The starting design is a 117-residue nanobody modelled against the anti-FecI sigma factor FecR from Sphingopyxis, possibly a single domain of it.

Target sequence: MSSNGSGSKRLRIARRAIRRMEPFDRAVFLAIRFENAGYEDLAERHGMGIEEIEKAFARAVHILITTPPPPWWQIWRY

Starting nanobody: QVQLVESGGGLVQSGDSLRLSCTASGRSISNFFGGWYRQAPGKRRELVADITSRGVILYADSVKGRFTISRDNTKDTVYLQMNSLKPEDTAVYYCNAFSVEEMEGYWGKGTQVTVSS

Backbone model:
């Protein structure tokens, strides 16, 4: 039942980054990364051009790249 | 395993141009996001430019019109052309490659760019 500590830290970091995304960018990111959505399908679904979907995805990934992990000793200390 | 090696940094005068290159080895990065970030002393690492695997580009406002990011996937290389350099551009420039599939990023060791007035 219990997961290992490395997997738990990585998941916590990913959740922090995802929370920082603008809502539309997050929706695009989750659909592409976890639901195998296509750019054309998302563009049609949202009534937008493919470039707008591509930029939303890029903005979301930028948040992932730039979100620092929390100091684990500060979170785990108490 | 991906290793990133930057080149092209140096000391230049205000108004000069430099071209940075970042070449990946170990495995192809054609499906990765590529990017350039920079960090000046006493400041946080900040975005300069990102280019997606599909060729979509984002720039920091401070470099728009002066810097150009590009990629050549046949060489696993990402470039940054820096024109009209200013002293404010002085920083260590870091290459980033990010795999959305693996949710992992790789960083180069950085190359110093110093712009004197």
């Amino acid at each position: 039942m219990s997961s290992n500590g490395s997997g738990s830290k990585r998941l916590r970091i990913a959740r922090r980054a995802i929370r920082r995304m603008e809502p539309f960018d997050r929706a695009v990111f989750l659909a592409i990364r976890f639901e195998n959505a296509g750019y054309e399908d998302l563009a049609e679904r949202h009534g937008m051009g493919i470039e707008e979907i591509e930029k939303a995805f890029a903005r979301a990934v930028h948040i992932l790249i730039t979100t620092p992990p929390p100091p684990w000793w500060q979170i785990w200390r108490y | 395993q991906v290793q990133l090696v930057e080149s092209g940094g140096g000391l230049v005068q205000s108004g000069d141009s430099l071209r940075l290159s970042c070449t990946a080895s170990g495995r192809s990065i054609s499906n990765f996001f590529g990017g350039w970030y920079r960090q000046a002393p006493g400041k946080r690492r900040e975005l300069v430019a990102d280019i997606t695997s599909r060729g979509v580009i984002l720039y920091a406002d401070s470099v728009k019109g002066r810097f150009t990011i590009s990629r050549d996937n046949t060489k696993d290389t990402v470039y940054l052309q820096m024109n009209s350099l200013k002293p404010e551009d002085t920083a260590v420039y870091y290459c980033n490659a990010f795999s959305v599939e693996e949710m992992e990023g790789y960083w180069g060791k950085g190359t110093q760019v110093t712009v004197s007035s």

All structures and binding effects here are computed, not measured, and may be mistaken. Residues are numbered sequentially along each chain, not by an antibody scheme.

The nanobody sits against a helical surface. Its CDR1 residue Phe33 and CDR3 residues Phe98, Val100 and Met103 cover a hydrophobic patch made of target Phe29, Phe57, Ala58, Val61, Leu64 and Ile65. Framework residues Tyr37, Leu47 and Trp107 extend the interface around target His62 and Ile65. In CDR2, Arg54 forms a salt bridge with target Glu54, while the CDR3 backbone hydrogen-bonds to target Arg33.

Each round makes substitutions in the parent, the best nanobody so far, and is judged against it.

## Round 1: position 98

Does binding survive Phe98→Leu intact?

Result: No, predicted binding weakens sharply. Phe98 rests against target Val61, Leu64 and Ile65, whereas the leucine variant cannot be placed reliably on the target. Leucine is also hydrophobic, so the ring's size or flat shape probably matters.

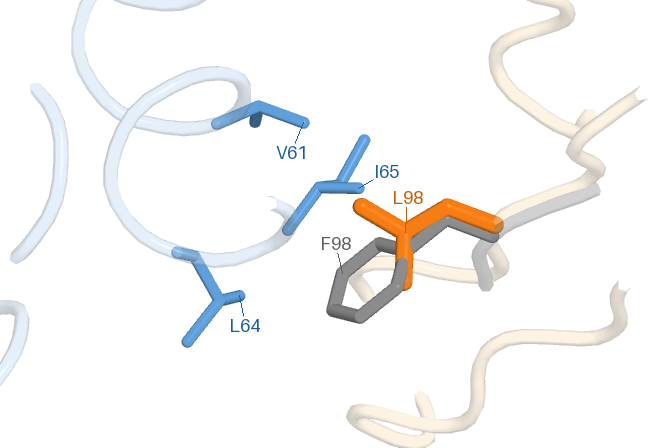
Phe98→Leu beside target Val61, Leu64 and Ile65, with the old side chain gray, the new one orange and target residues blue. Only one of the repeated predictions is pictured each time, with dashes for its possible hydrogen bonds; a bond that most other predictions lack is treated as absent in the text.

## Round 2: positions 96 and 98

Gain, loss or no change from Asn96→Arg with Phe98→Leu?

Result: A large predicted loss. In the parent, Asn96 of CDR3 only grazes target Ile65. The variant has no dependable binding mode, as with Leu98 alone, so arginine offers no rescue and its own effect is hidden.

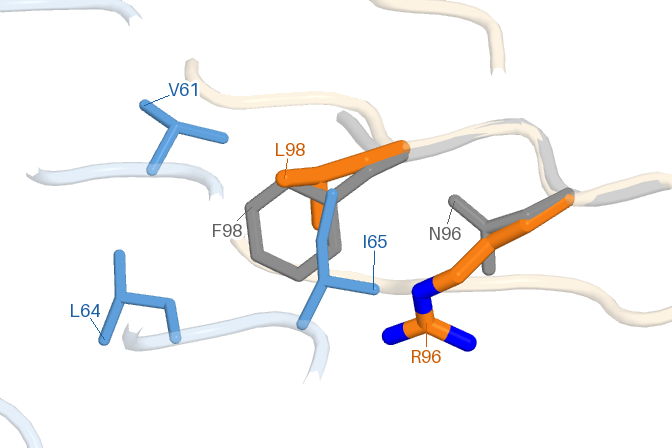
Asn96→Arg and Phe98→Leu, laid onto the parent's pose, near target Val61, Leu64 and Ile65.

## Round 3: positions 33 and 96

What is the expected effect of Phe33→Trp with Asn96→Ile?

Result: They are expected to diminish binding. The nanobody shifts, and Trp33 keeps target Ala58 and Val61 but trades Phe57 for Ile65, which the new isoleucine also meets. In CDR2, Thr52 leaves target Ala58 and Val56 leaves target Lys55. The added bulk may displace the binder, though this round cannot separate the substitutions.

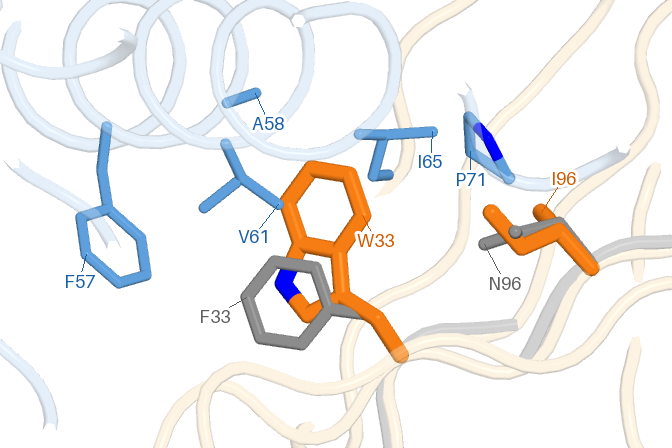
Phe33→Trp and Asn96→Ile, with the parent laid onto the new pose, near target Phe57, Ala58, Val61 and Ile65.

## Round 4: position 98

Does the Phe98→Arg variant gain or lose affinity?

Result: It loses predicted affinity. Arginine still reaches target Val61 and Ile65 but not Leu64. Binder Val100 also parts from target Val61, and binder Glu101 loses its backbone hydrogen bond to target Arg33. A flexible, charged side chain seems a poor replacement for a ring on this nonpolar patch.

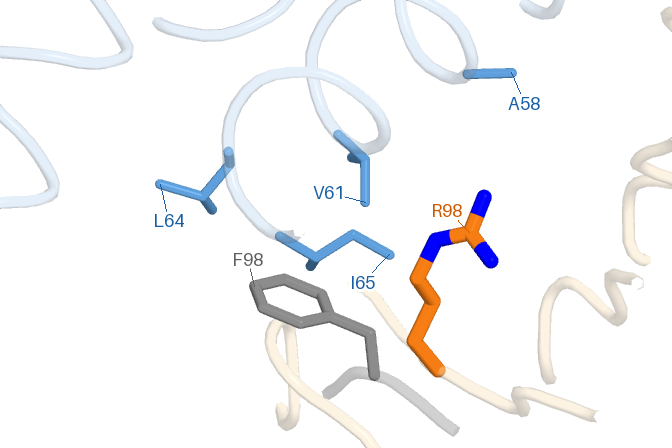
Phe98→Arg with target Ala58, Val61, Leu64 and Ile65.

## Round 5: positions 57 and 101

Are Ile57→Val and Glu101→Lys likely to hurt the interaction?

Result: No, they are predicted to help, and both pass into the new parent. In CDR2, Val57 brushes target Lys55, where isoleucine has no lasting contact. In CDR3, Lys101 keeps the hydrogen bond to target Arg33, a backbone interaction that needs no particular side chain. Binder Thr52 loosens from target Ala58. These contacts do not explain the gain, and neither substitution can take sole credit.

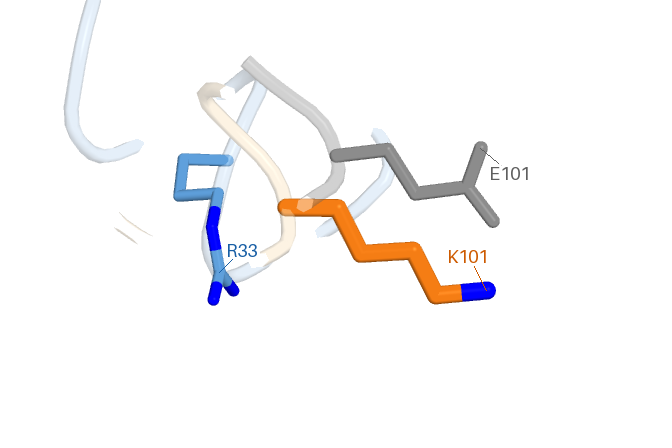
Glu101→Lys beside target Arg33.

## Round 6: position 54

Does binding withstand Arg54→Lys?

Result: No, it weakens in the model. Lysine still lies against target Tyr39 but loses the packing and salt bridge with target Glu54. Positive charge alone appears insufficient, perhaps because the bridge needs arginine's longer reach and broad guanidinium group.

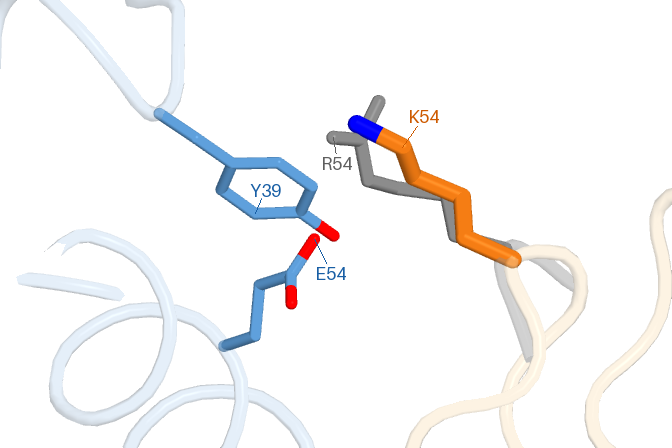
Arg54→Lys with target Tyr39 and Glu54.

## Round 7: positions 33 and 56

Gain, loss or no change from Phe33→Ser with Val56→Thr?

Result: A predicted loss. Serine gives up the ring's contacts with target Phe57, Ala58 and Val61. Thr56 keeps valine's contact with target Glu54, adds a hydrogen bond to it, and reaches target Glu51 and Lys55. Binder Thr52 also hydrogen-bonds to that Glu54, but binder Leu58 and Val100 leave target Arg59 and Arg33, respectively. The new polar contacts apparently cannot repay the lost packing.

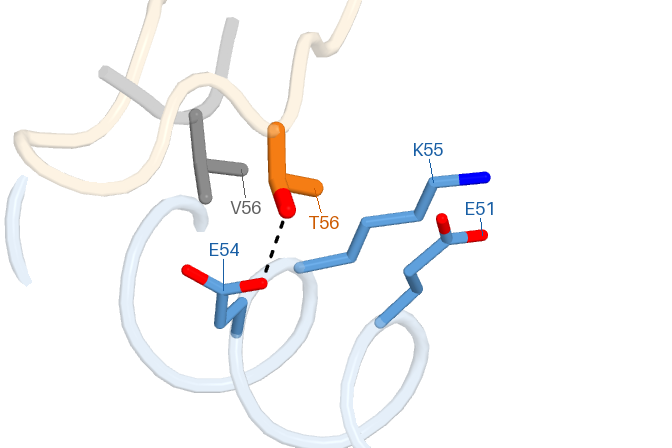
Val56→Thr with target Glu51, Glu54 and Lys55.

## Round 8: position 54

What effect should Arg54→Gly have on binding?

Result: It is expected to diminish binding. Glycine has no side chain to lay against target Tyr39 or pair with target Glu54, which it scarcely reaches. Together with the lysine result, this suggests that the salt bridge is worth keeping.

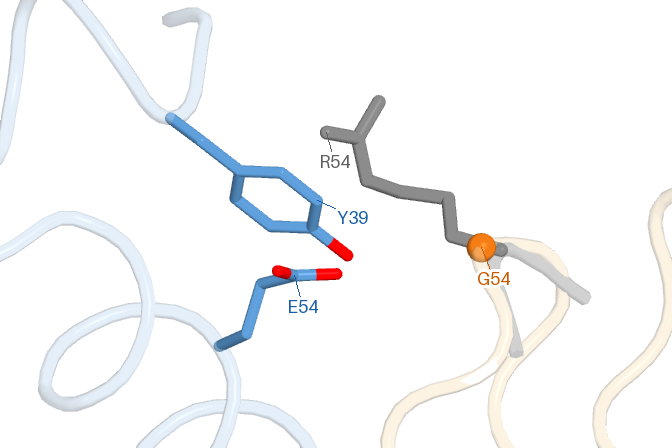
Arg54→Gly with target Tyr39 and Glu54.

## Round 9: position 33

Does Phe33→Trp alone gain or lose affinity?

Result: Neither; predicted affinity is about the same, and the parent keeps Phe33. Tryptophan covers the same target residues, Phe57, Ala58 and Val61, although binder Leu58 and Glu104 lose packing against target Arg59 and Arg10, respectively. This hints that the loss in round 3 involves Ile96 or the combination, though the parent there is different.

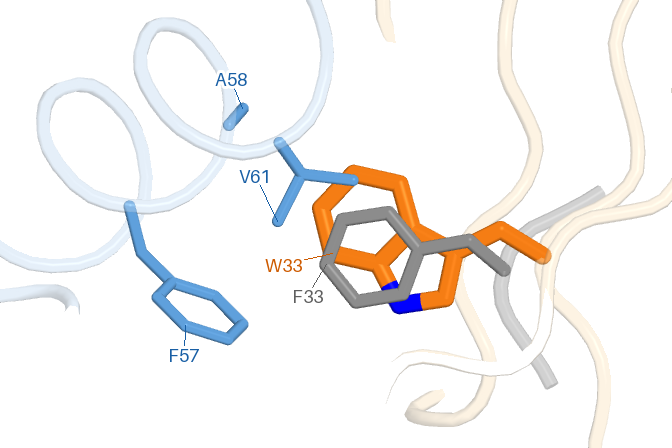
Phe33→Trp with target Phe57, Ala58 and Val61.

## Round 10: position 98

Is Phe98→Leu likely to hurt now that the parent carries Val57 and Lys101?

Result: Yes, it is predicted to hurt badly. Without the ring against target Val61, Leu64 and Ile65, no convincing complex emerges. The inherited substitutions do not seem to lessen the dependence on Phe98.

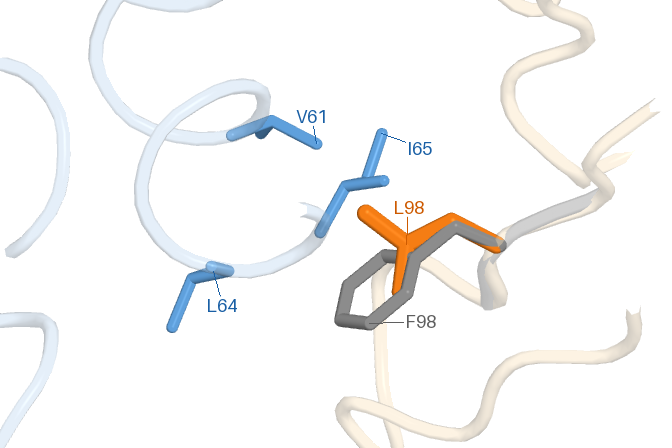
Phe98→Leu, laid onto the parent's pose, near target Val61, Leu64 and Ile65.

## Round 11: position 98

Does binding survive Phe98→Ile intact?

Result: No, modelled binding weakens greatly. As with leucine, the variant finds no reliable placement. Moving the branch point of an aliphatic side chain apparently does not reproduce the broad aromatic face that spans target Val61, Leu64 and Ile65.

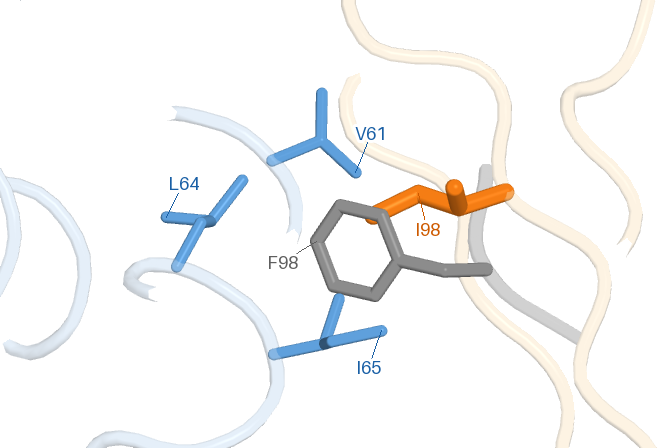
Phe98→Ile with target Val61, Leu64 and Ile65.

## Round 12: position 103

Gain, loss or no change from Met103→Leu?

Result: A predicted gain, and Leu103 joins the parent. This CDR3 side chain changes partners, from target Phe29 and Leu64 to the helical target residues Leu11 and Ala14. Leucine is shorter and less flexible than methionine, and may fit that small nonpolar surface more snugly.

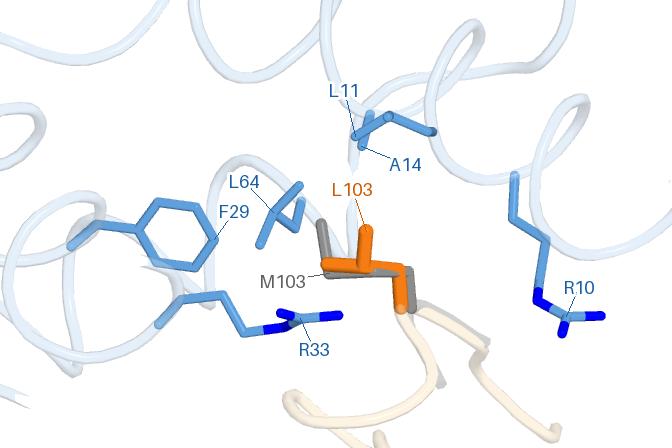
Met103→Leu among target Leu11, Ala14, Phe29 and Leu64.

## Round 13: positions 52 and 103

What is the expected effect of Thr52→Val with Leu103→Phe?

Result: They are expected to diminish binding severely. Val52 loses threonine's faint contact with target Ala58. Phe103 leaves target Leu11 and spreads over Arg10, Ala14, Phe29, Phe34 and Leu64. Binder Val100 gains target Phe29, but binder Glu104 stops packing against target Arg10. Touching more of the target need not help: the ring may crowd CDR3, or the lost threonine hydroxyl may matter.

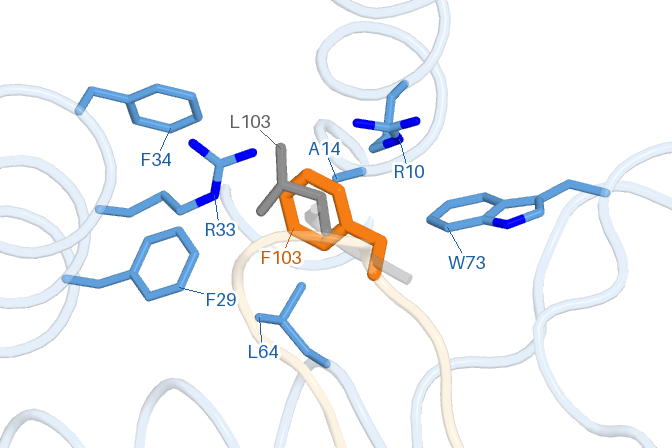
Leu103→Phe among target Arg10, Ala14, Phe29, Phe34 and Leu64.

## Round 14: positions 98 and 103

Does the variant with Phe98→Leu and Leu103→Ile gain or lose affinity?

Result: It loses much of its predicted affinity. The substitutions alter side chains facing the target's Val61 and Leu11 patches, and the resulting complex is too uncertain to interpret. Leu98 alone does this in earlier parents, so little can be learned about Ile103.

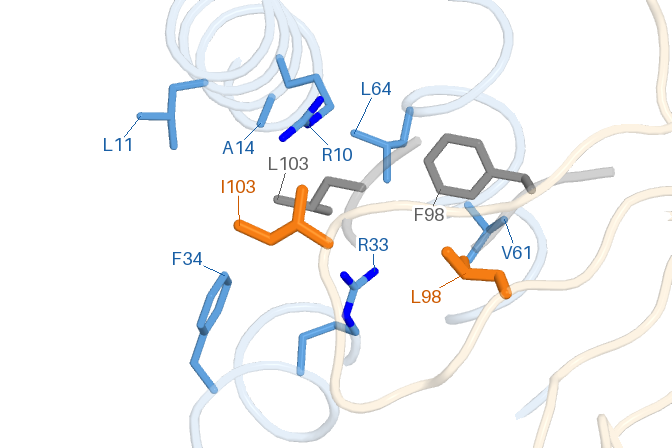
Phe98→Leu and Leu103→Ile near target Leu11, Ala14, Val61 and Leu64.

## Round 15: positions 100 and 104

Are Val100→Leu and Glu104→Gln likely to hurt the interaction?

Result: Yes, the predicted damage is large. Leu100 retains target Phe57 and Val61 and the backbone hydrogen bond to target Arg33, but no longer packs against that arginine. Further along CDR3, neutral Gln104 replaces a salt bridge to target Arg10 with a hydrogen bond, and binder Leu103 loses target Leu11. Extra bulk, lost charge or both could be responsible.

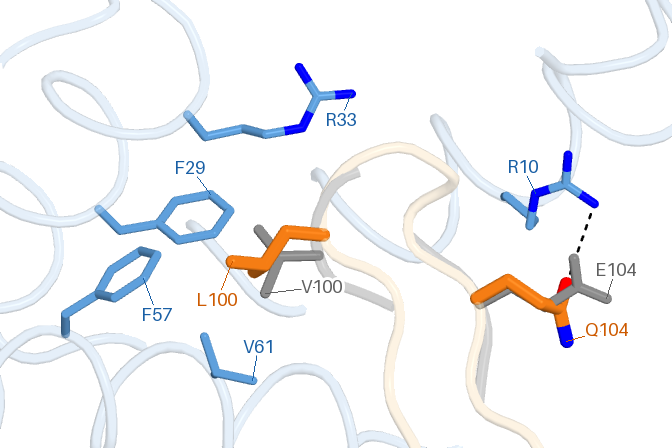
Val100→Leu and Glu104→Gln with target Arg10, Arg33, Phe57 and Val61.

## Round 16: position 100

Does binding hold up after Val100→Pro?

Result: No, computed binding falls steeply. Like leucine, proline keeps target Phe57, Val61 and the hydrogen bond to Arg33 while losing the packing against that arginine. Binder Leu103 again separates from target Leu11. Valine's shape may help arrange the loop so that its neighbours sit well.

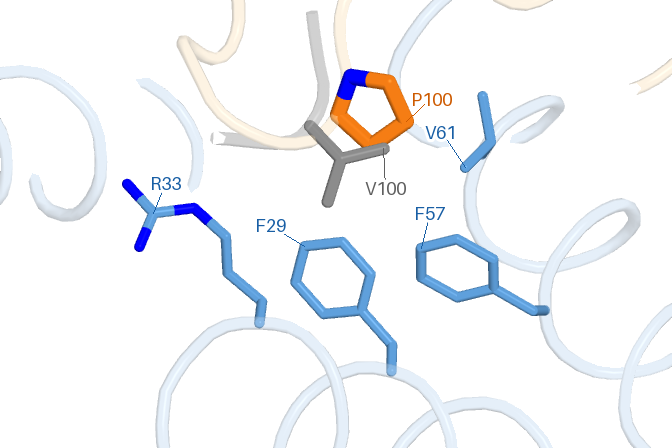
Val100→Pro with target Phe29, Arg33, Phe57 and Val61.

## Round 17: position 98

Gain, loss or no change from Phe98→Leu in the Leu103 parent?

Result: A large predicted loss. The nanobody again has no trustworthy placement. The improvement at position 103 apparently cannot stand in for the ring's hold on target Val61, Leu64 and Ile65.

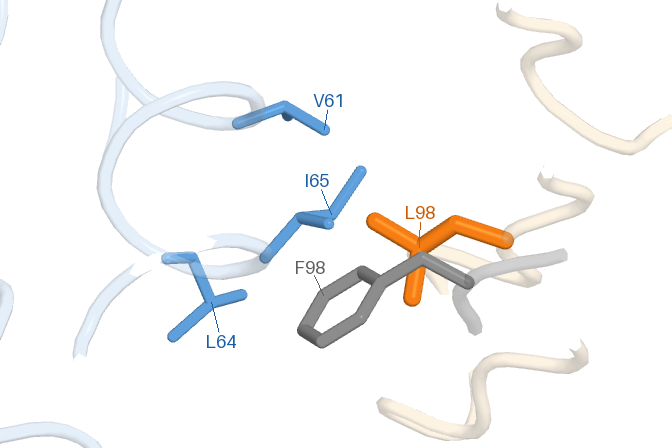
Phe98→Leu with target Val61, Leu64 and Ile65.

## Round 18: position 103

What effect should Leu103→Gly have on binding?

Result: It is expected to diminish binding greatly. The side chain that meets target Leu11 and Ala14 is gone, and no well-defined complex remains. Glycine both removes hydrophobic surface and loosens the backbone, and either could unsettle CDR3.

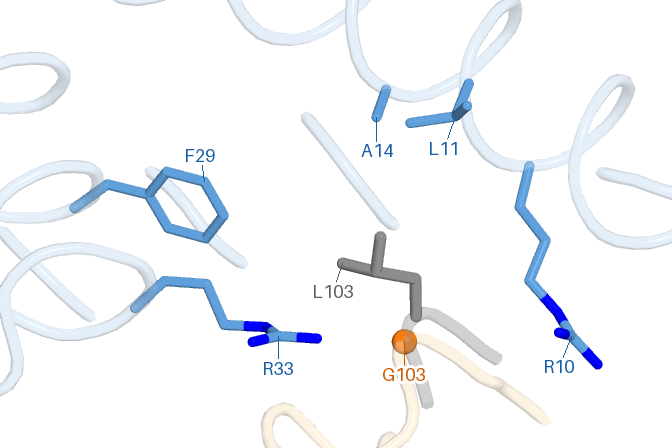
Leu103→Gly near target Arg10, Leu11, Ala14, Phe29 and Arg33.

## Round 19: position 50

Does the Asp50→Ile variant gain or lose affinity?

Result: It gains predicted affinity and becomes the parent. Asp50, in CDR2, only skims target His62 and Ile65, whereas isoleucine settles against His62. Binder Val100 loses contact with target Val61. The gain may come from replacing a carboxylate, which is costly to shield from water, with a nonpolar group that can rest on the histidine ring.

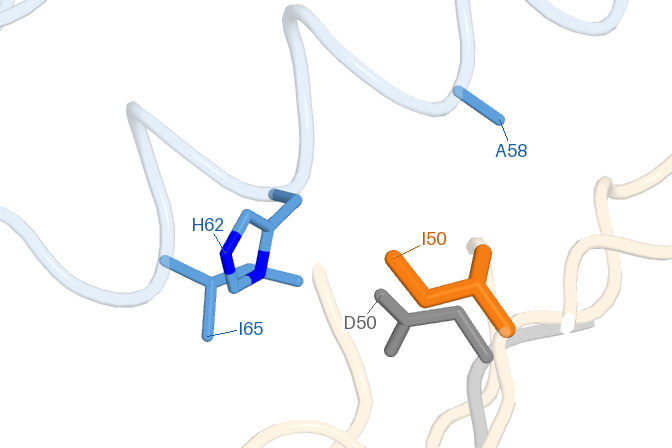
Asp50→Ile with target Ala58, His62 and Ile65.

## The best design and what the target wants

The best design carries Asp50→Ile, Ile57→Val, Glu101→Lys and Met103→Leu. It is predicted to bind far better than the start, and its interface is modelled with confidence.

Final nanobody: QVQLVESGGGLVQSGDSLRLSCTASGRSISNFFGGWYRQAPGKRRELVAIITSRGVVLYADSVKGRFTISRDNTKDTVYLQMNSLKPEDTAVYYCNAFSVKELEGYWGKGTQVTVSS

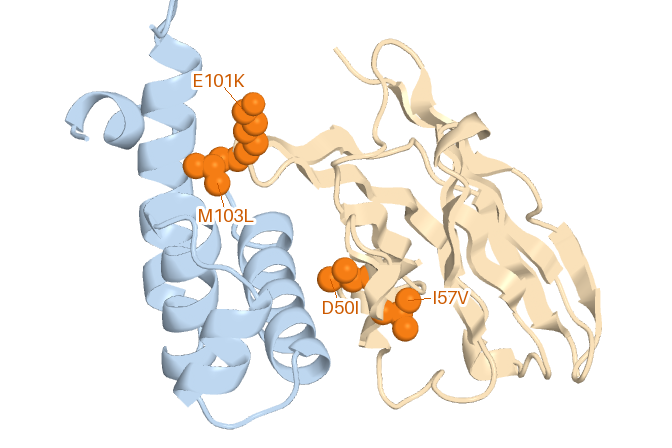
The whole final complex, with the target pale blue, the binder pale orange and side chains that differ from the start as orange spheres.

The predictions favor aromatic cover over the target's hydrophobic patch from Phe57 to Ile65. Binder position 98 needs phenylalanine among the residues tried, while position 33 accepts phenylalanine or tryptophan. Isoleucine is preferred to aspartate at position 50, beside target His62. Framework Tyr37, Leu47 and Trp107 also contact this area, although their alternatives are untested.

In CDR3, the predictions favor valine at 100 and leucine at 103, even though Leu103 is not among the final model's steady contacts. Val57 and Lys101 are supported only as a pair. Around the hydrophobic core, the favored designs pair binder Arg54 with target Glu54 and binder Glu104 with target Arg10, and keep the CDR3 backbone hydrogen-bonded to target Arg33.

The predictions argue against leucine, isoleucine or arginine at binder position 98, lysine or glycine at 54, proline at 100 and glycine at 103. Ser33, Leu100, Phe103 and Gln104 are also suspect, but each is seen only alongside another substitution.